Side-chain changes in an antibody Fv designed against rice Expansin-like B1

The starting design was an antibody Fv, modelled with its heavy and light chains sitting together on a mostly loop-built patch of the EG45 domain of Expansin-like B1, from Oryza sativa subsp. japonica.

Starting design: VH: EVQLLESGGGLVQPGGSLRLSCAASGFISSRSTLSWVRQAPGKGLEWVSSIILENGDIYYADSVKGRFTISRDNSKNTLYLQMNSLRAEDTAVYYCARFLYEWDTEDYDVSVWGQGTTVTVSS VL: QAVLTQPASLSASPGASASLTCTLRSGINVSNRQIYWYQQKPGSPPQYLLRYYSDSDKQQGSGVPSRFSGSKDASANAGILLISGLQSEDEADYYCMIFYIPSEVFGGGTKLTVL

Target: NGACEYGAFGATLNNGDVSASASLYRDGVGCGACYQVRCTNPYYCSPNGVTIVITDSGASDGTDFILSQHAFTRMAQSTDAGTALLTLGVVGIEYRRVSCTYPNK

The predicted pose of the binder on its target:
Amino acid sequence: NGACEYGAFGATLNNGDVSASASLYRDGVGCGACYQVRCTNPYYCSPNGVTIVITDSGASDGTDFILSQHAFTRMAQSTDAGTALLTLGVVGIEYRRVSCTYPNK
Amino acid sequence: EVQLLESGGGLVQPGGSLRLSCAASGFISSRSTLSWVRQAPGKGLEWVSSIILENGDIYYADSVKGRFTISRDNSKNTLYLQMNSLRAEDTAVYYCARFLYEWDTEDYDVSVWGQGTTVTVSS
Amino acid sequence: QAVLTQPASLSASPGASASLTCTLRSGINVSNRQIYWYQQKPGSPPQYLLRYYSDSDKQQGSGVPSRFSGSKDASANAGILLISGLQSEDEADYYCMIFYIPSEVFGGGTKLTVL
């Protein structure tokens, strides 16, 4: 259940690659928008990043995104790198708006 | 365009110390990683250490952990490598390199290298 | 097993093409990696040639002729540096590199001879 009112479906939307964002939620106008998000540490992070969908309003003003754990670890180059990224908690990122694709619709 | 110039190499006895410098000119984006890479005579390239400018994260090759310290002085746009407890196998040309990690990099080479400075560890 | 494997040497005739391979160790997928390529001539530092992730995410180094190009062979799990229209000045050592946690990893290098 998120601020975009997707309910339990929101947690599985986009194969679990979902995110909350205070700044990009925009009072619900941002719901369903897709962003490609890439962390900026070349040693851990995949060059392709992860594509996420905005499904909730984040409470944290210090971050652009609060990624699902699934999306967060998928930014990594590998499973081991993903585990290491989780221990950091907050990582530098870049992002851009992209068209949504839902390959398992 | 970024230019990198290494200095501080020389001849040192095993167990000794040296500090290498890499002076950078031009703009260095915070999305850059600054690295030291070395090449022993007749051998290939071997990564030594890196610092990520955005957050200061530092990484070392296993072969130098505990002996080498990478650092930088933002006010002088200079990267350093303090090398302690030097061994014969540390003999190499040491290069400073910058890697840019951004999506829109068409105006700048993502990888830039200096000319290198030679370290010889010999008794 | 080495993270990156390059053949030690390769020979090709002037005007021909050379295909230099950089094979990643089993368990590291080339599809998810930026492949960096460098040229090094005797007595000189490495010179950046190009970076390749995909046809839509790549960069040619400044001043590097278009006859140098990058690609990937997914079935071989390898990055490829193609040099077409070989010239005598292309005789050099060629290195590939990837970022591989927590390090930067170079291949052993390929010595290209232009006969």
């Amino acid at each position: 259940n998120g601020a975009c009112e997707y309910g339990a479906f929101g947690a599985t939307l986009n194969n679990g690659d979902v995110s909350a964002s205070a700044s990009l939620y925009r009072d619900g106008v941002g719901c369903g928008a897709c962003y490609q998000v890439r962390c900026t540490n070349p040693y851990y992070c995949s060059p392709n990043g992860v594509t996420i969908v905005i499904t909730d309003s984040g409470a944290s003003d210090g971050t652009d995104f609060i990624l699902s754990q699934h999306a967060f670890t998928r930014m990594a180059q590998s499973t081991d790198a993903g585990t290491a990224l989780l221990t950091l908690g907050v990582v530098g990122i870049e992002y851009r708006r992209v068209s949504c694709t839902y390959p398992n619709k | 365009e970024v230019q990198l110039l290494e200095s501080g190499g020389g001849l040192v006895q095993p167990g000794g110390s040296l500090r290498l410098s890499c002076a950078a000119s031009g703009f260095i984006s915070s999305r850059s990683t600054l690295s030291w890479v070395r090449q022993a005579p007749g051998k290939g390239l071997e990564w030594v250490s890196s610092i990520i400018l955005e957050n200061g994260d530092i990484y070392y090759a296993d072969s130098v952990k505990g002996r080498f310290t990478i650092s930088r002085d933002n006010s002088k746009n200079t990267l350093y490598l303090q090398m302690n407890s030097l061994r014969a196998e540390d003999t190499a040309v040491y290069y400073c390199a910058r890697f840019l990690y951004e999506w829109d990099t068409e105006d700048y080479d993502v990888s830039v290298w200096g000319q290198g400075t030679t370290v010889t560890v010999s008794s | 097993q080495a993270v990156l494997t390059q053949p030690a040497s390769l020979s090709a005739s002037p005007g021909a093409s050379a295909s230099l391979t950089c094979t990643l160790r089993s368990g590291i997928n080339v599809s998810n990696r930026q492949i960096y390529w460098y040229q090094q001539k005797p007595g000189s530092p490495p010179q950046y040639l190009l970076r390749y992730y995909s046809d839509s995410d790549k960069q040619q180094g400044s001043g590097v002729p278009s006859r140098f190009s990058g690609s990937k062979d997914a079935s071989a799990n390898a990055g490829i540096l193609l040099i077409s229209g070989l010239q005598s000045e292309d005789e050099a050592d060629y290195y590939c590199m990837i970022f591989y946690i927590p390090s930067e990893v170079f291949g052993g290098g390929t010595k290209l001879t232009v006969l």

Binder residues carry H: or L: for the heavy or light chain, target residues have no prefix, and numbering is sequential along each chain. Every structure and binding outcome here was predicted, and nothing was measured.

Target Y43 lay at the centre, surrounded by H:T33, H:S50, H:I52, H:Y59, L:F99 and L:E104. On one flank, H:R31 formed a salt bridge with E94, and H:W103 lay across R38 and E94. On the other, the light chain reached P47, N48 and Q77. Each mutant was built on the running best and compared with it.

Swapping in L:R33→F and L:Q34→Y, both in CDR-L1, gave a stronger predicted binder. The phenylalanine still rested against Q77, though without arginine's hydrogen bond, while the tyrosine kept the contact with P47 and added a hydrogen bond to R38. Aromatic rings may suit the flat glutamine amide and the proline ring, but neither change could be credited alone. The pair became the running best.

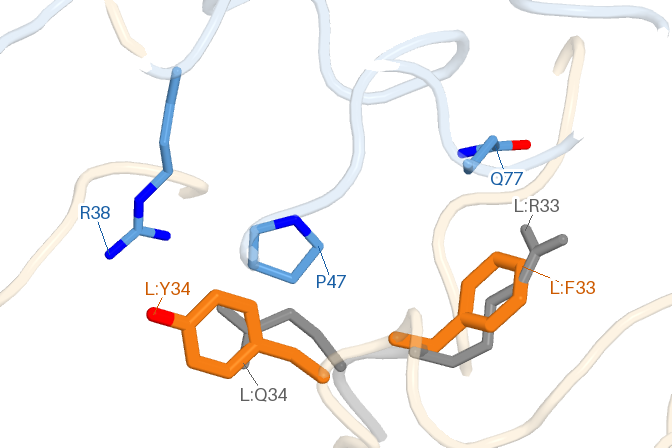
L:R33→F and L:Q34→Y with target R38, P47 and Q77, showing old side chains in gray, new ones in orange and target residues in blue. Throughout, dashed lines are the polar contacts of just the one model drawn; the description keeps to bonds found in a majority of the models.

The mutant with H:W103→S in CDR-H3 and L:P102→L in CDR-L3 looked like a wash in the prediction. The tryptophan had covered Q36, R38 and E94 through R96, whereas serine found no lasting contact. The binder took a different pose, with the leucine against E94, where proline had only grazed Y43. That rearrangement made it hard to judge the tryptophan's worth in the original pose. Neither change was kept.

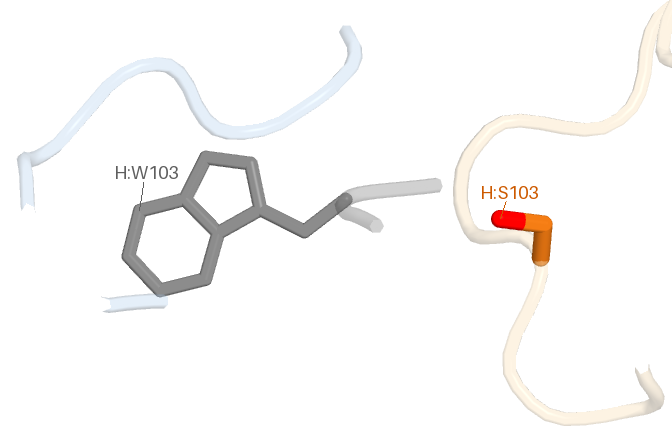
H:W103→S, with the old binder laid onto the new pose.

With L:I101→N in CDR-L3, computed binding was essentially unaffected. Asparagine gave up the packing against Y43 but still touched Y44 and preserved the backbone hydrogen bond to Y43. A bond between two backbones needs no particular side chain, which may explain the tolerance. Isoleucine stayed.

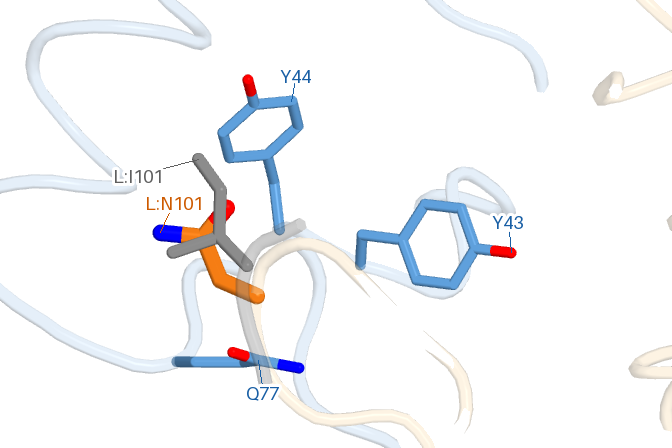
L:I101→N with target Y43, Y44 and Q77.

Introducing L:P102→D strengthened predicted binding. Where proline had only brushed Y43, aspartate lay against Y44 and hydrogen-bonded to it. A carboxylate is a good partner for a tyrosine hydroxyl, and removing proline may also have let the loop settle. Elsewhere, L:N32 gained hydrogen bonds to S46 and H:D104 a salt bridge with R38, although H:S50 lost its bond to Y43. This mutant became the running best.

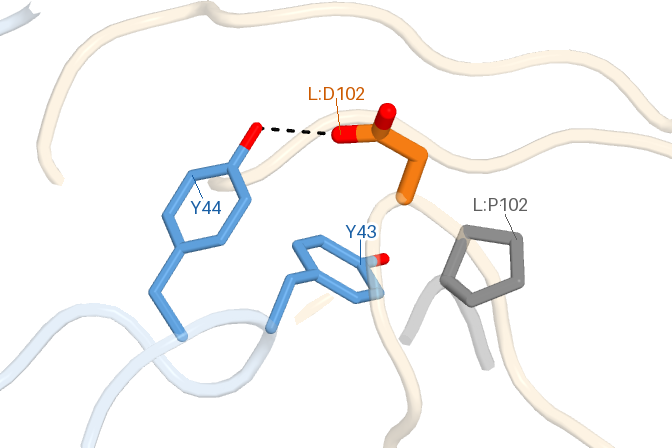
L:P102→D with target Y43 and Y44.

The mutant combining H:T33→Y in CDR-H1 with L:Y100→F in CDR-L3 looked like a large step backward in the model. The small threonine had fitted against Y43, but tyrosine instead met P42 and bonded to the T40 backbone, while the salt bridge from H:D104 to R38 disappeared. Either ring at L:100 only skimmed Y43 and Q77. Excess bulk beside Y43 was the likelier cause, though the changes were not separated. Both were dropped.

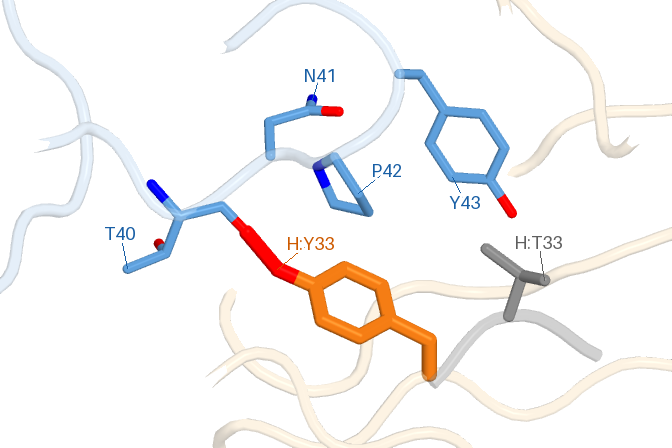
H:T33→Y with target T40, N41, P42 and Y43.

With L:I28→V and L:F33→R in CDR-L1, predicted binding suffered. Valine lost a faint contact with S78, and the restored arginine regained its hydrogen bond to Q77. Farther away, the links from H:E54 to T40 and from H:D104 to R38 were lost. This suggested that a hydrogen bond to Q77 was worth less than phenylalanine's packing, although valine may have shared the blame. The running best stood.

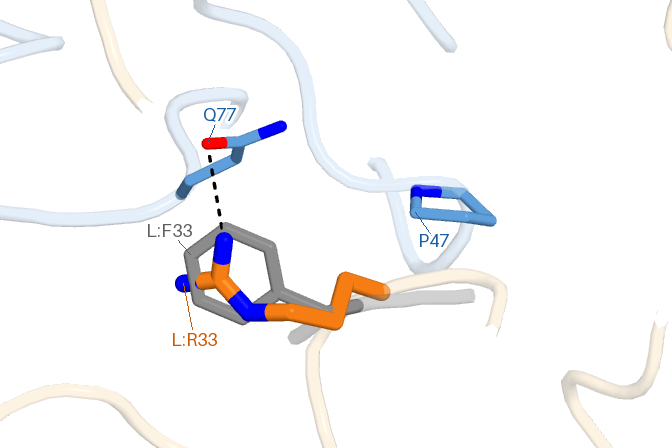
L:F33→R with target P47 and Q77.

Swapping in H:I52→L in CDR-H2 left a slightly stronger predicted binder. Both side chains lay against P42 and Y43, so the contacts did not explain the gain. Leucine branches farther from the backbone and may have fitted those rings a little more comfortably. The change joined the running best.

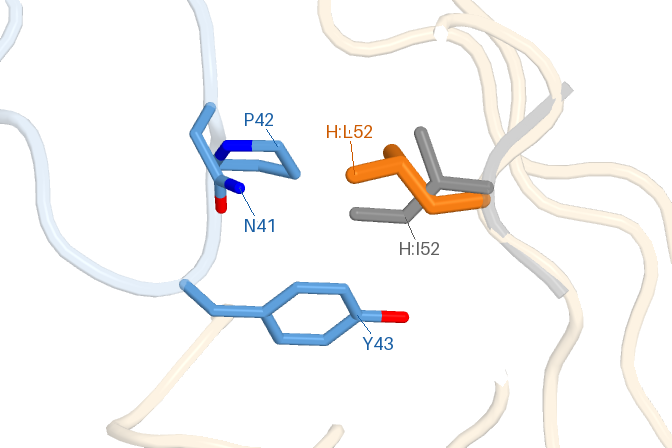
H:I52→L with target N41, P42 and Y43.

The mutant carrying L:N32→S in CDR-L1 and L:Y53→S in CDR-L2 came out about even in the prediction. L:S32 kept a backbone bond to S46 and contact with Q77, but lost asparagine's other hydrogen bonds to them. L:S53 still touched P47 but no longer reached N48. New contacts, including a salt bridge from L:D57 to R38, may have compensated. Neither serine was adopted.

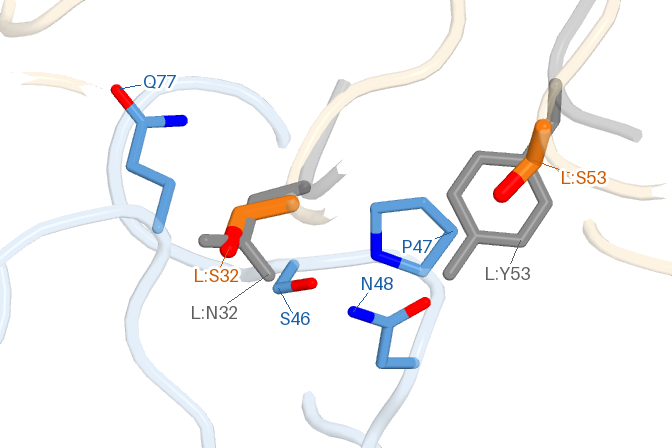
L:N32→S and L:Y53→S with target S46, P47, N48 and Q77.

As for H:L100→Q in CDR-H3, modelled binding hardly moved. Neither leucine nor glutamine engaged the target consistently, so the added polarity probably had little to act on. Leucine was retained.

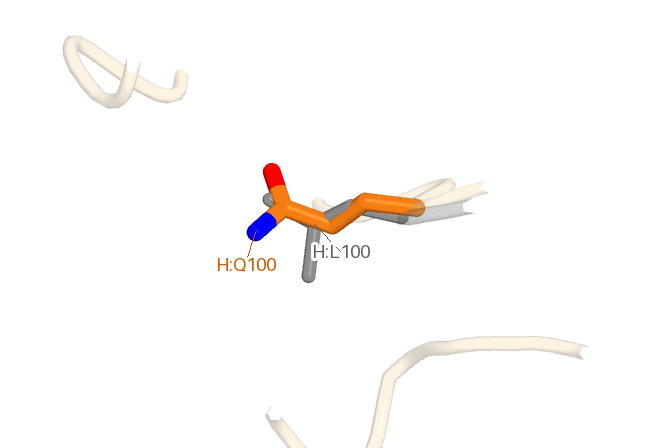
A close-up of H:L100→Q.

Putting in L:Y53→S alone left an about equally good predicted binder. The tyrosine's packing on N48 and its bond to that residue's backbone vanished, while contact with P47 survived. The reach to N48 therefore seemed dispensable, or was offset by new heavy-chain contacts with T40 and I93. The running best kept its tyrosine.

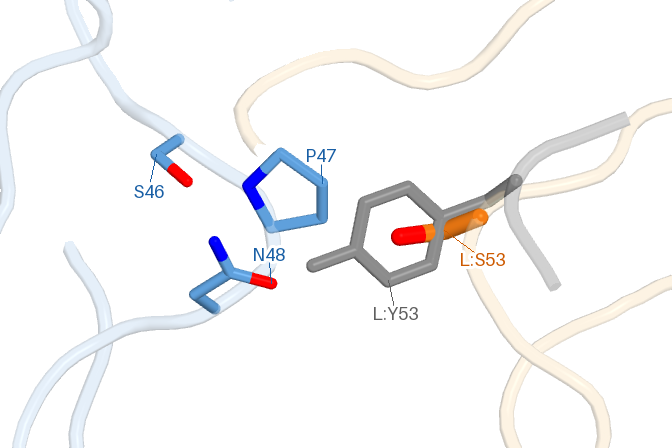
L:Y53→S with target S46, P47 and N48.

The L:F33→H mutant looked like a step backward in computed binding. Phenylalanine had rested against Q77, which histidine scarcely reached, and both L:I101 and L:D102 lost their packing on Y44. Histidine is aromatic but smaller and more polar, so a ring alone was apparently not enough. The change was set aside.

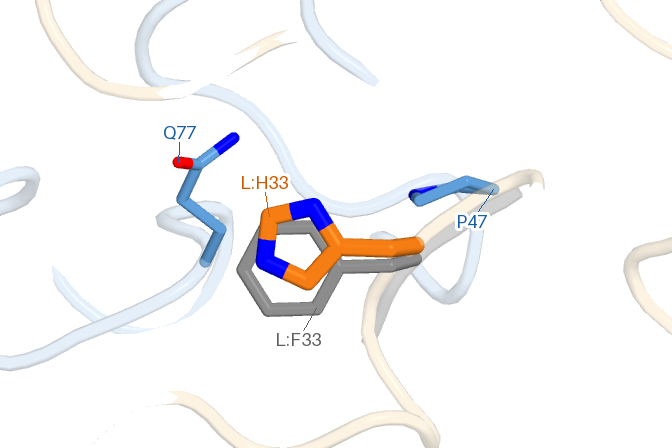
L:F33→H with target P47 and Q77.

With L:Y53→S and L:I101→S together, predicted binding stayed about level. L:S53 again let go of N48. L:S101 shed isoleucine's contacts with Y44, D80 and A81, yet held the backbone bond to Y43. As with asparagine at L:101, the result suggested that a hydrophobic side chain was optional there. The running best was unchanged.

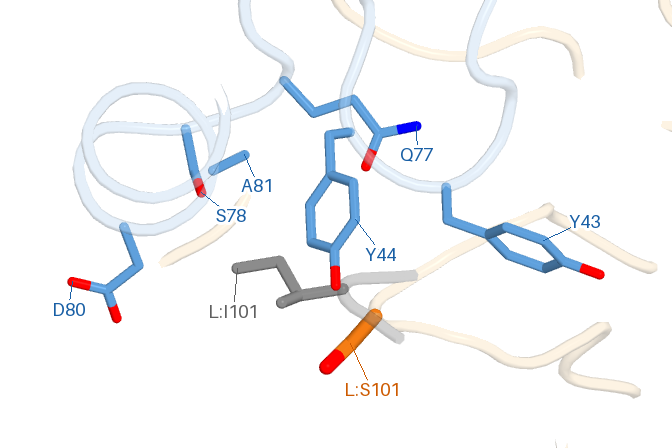
L:I101→S with target Y43, Y44, Q77, S78, D80 and A81.

Swapping in H:L52→R and, in CDR-L3, L:F99→Y produced a weaker predicted binder. Arginine touched N41 and Y43, giving up leucine's contact with P42, while the tyrosine met P42 and Y43 just as phenylalanine had. Both changes brought polar groups toward these rings, where shedding water may have cost more than it returned. Their separate effects were unknown, and neither was kept.

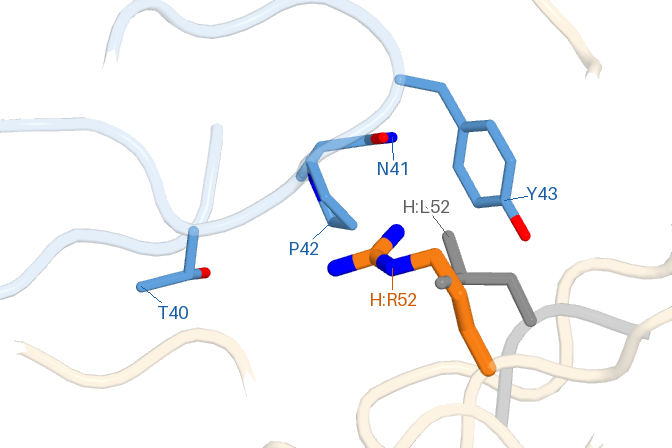
H:L52→R with target T40, N41, P42 and Y43.

The L:F33→N mutant looked like a setback in the model. Like histidine, asparagine made only glancing contact with Q77, and the neighbouring L:N32 lost a hydrogen bond to S46. Taken with the histidine and arginine mutants, this pointed to a preference for a broad, nonpolar face against Q77. Phenylalanine stayed.

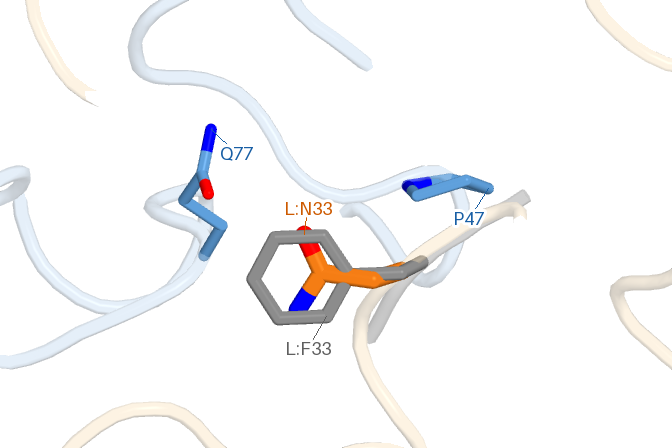
L:F33→N with target P47 and Q77.

In the case of L:Y100→H, expected binding was much the same. Both rings sat at the fringe of Y43 and Q77, so there was probably little to lose locally. H:R31 lost its salt bridge with E94, perhaps balanced by a new backbone bond from H:Y101 to R38. The change was not carried forward.

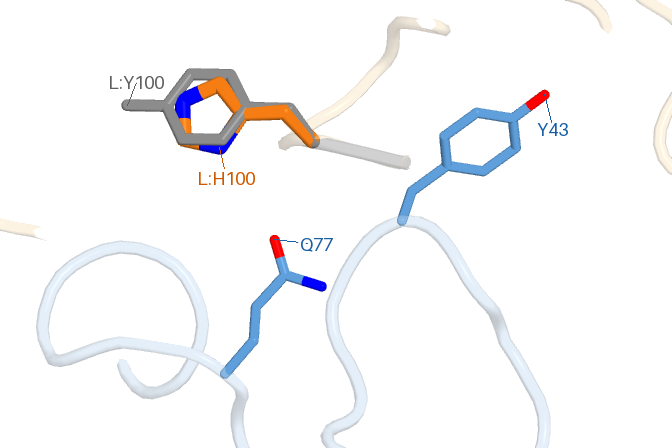
L:Y100→H with target Y43 and Q77.

Introducing H:T105→S in CDR-H3 left a binder predicted to be about as good. Neither residue held a contact with the target, so the missing methyl group likely mattered little. Packing of H:T33 on Y43 and of L:D102 on Y44 lapsed without an evident penalty, a reason not to read too much into any one lost contact. Threonine was retained.

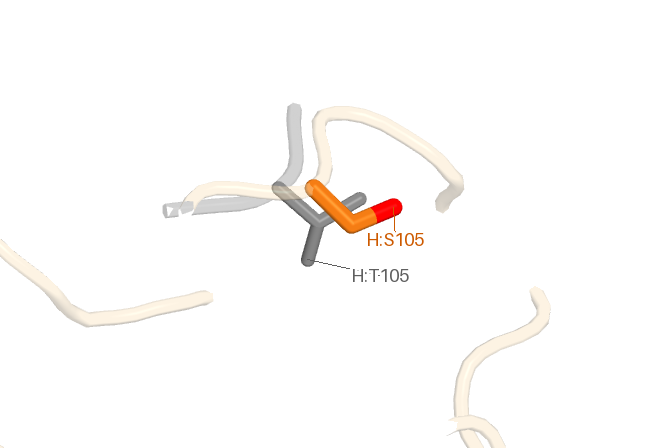
A close-up of H:T105→S.

The best design overall carried L:R33→F, L:Q34→Y, L:P102→D and H:I52→L. It was predicted to bind far better than the start, with moderate confidence in the modelled interface.

Final design: VH: EVQLLESGGGLVQPGGSLRLSCAASGFISSRSTLSWVRQAPGKGLEWVSSILLENGDIYYADSVKGRFTISRDNSKNTLYLQMNSLRAEDTAVYYCARFLYEWDTEDYDVSVWGQGTTVTVSS VL: QAVLTQPASLSASPGASASLTCTLRSGINVSNFYIYWYQQKPGSPPQYLLRYYSDSDKQQGSGVPSRFSGSKDASANAGILLISGLQSEDEADYYCMIFYIDSEVFGGGTKLTVL

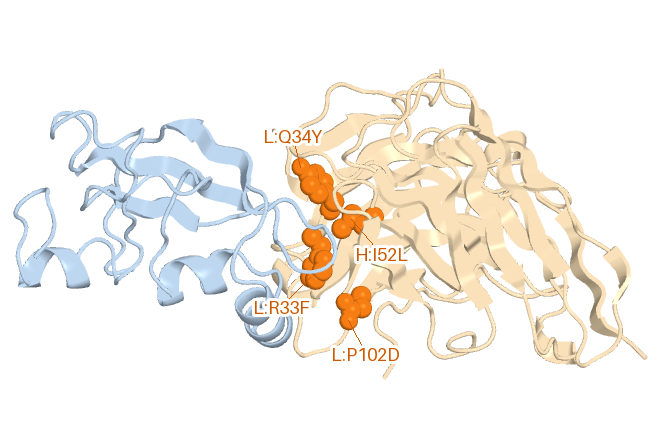
The whole final complex, with the target in pale blue, the binder in pale orange and the side chains that differ from the start as orange spheres.

Against this target, the predictions favored a largely nonpolar cradle for P42 and Y43, with phenylalanine at L:99, a compact threonine at H:33 and leucine narrowly preferred to isoleucine at H:52. Carboxylates met the target's tyrosines: aspartate at L:102 improved on proline and bonded to Y44, while the unvaried L:E104 bonded to Y43. Phenylalanine at L:33 was the favored partner for Q77, alongside a tyrosine at L:34 on P47 whose own contribution was never isolated. The side chains at L:53, L:100, L:101, H:100 and H:105 offered more freedom. The predictions argued against polar or charged replacements at L:33 and, on the evidence of paired changes only, against bulk at H:33 or added polarity at H:52 and L:99.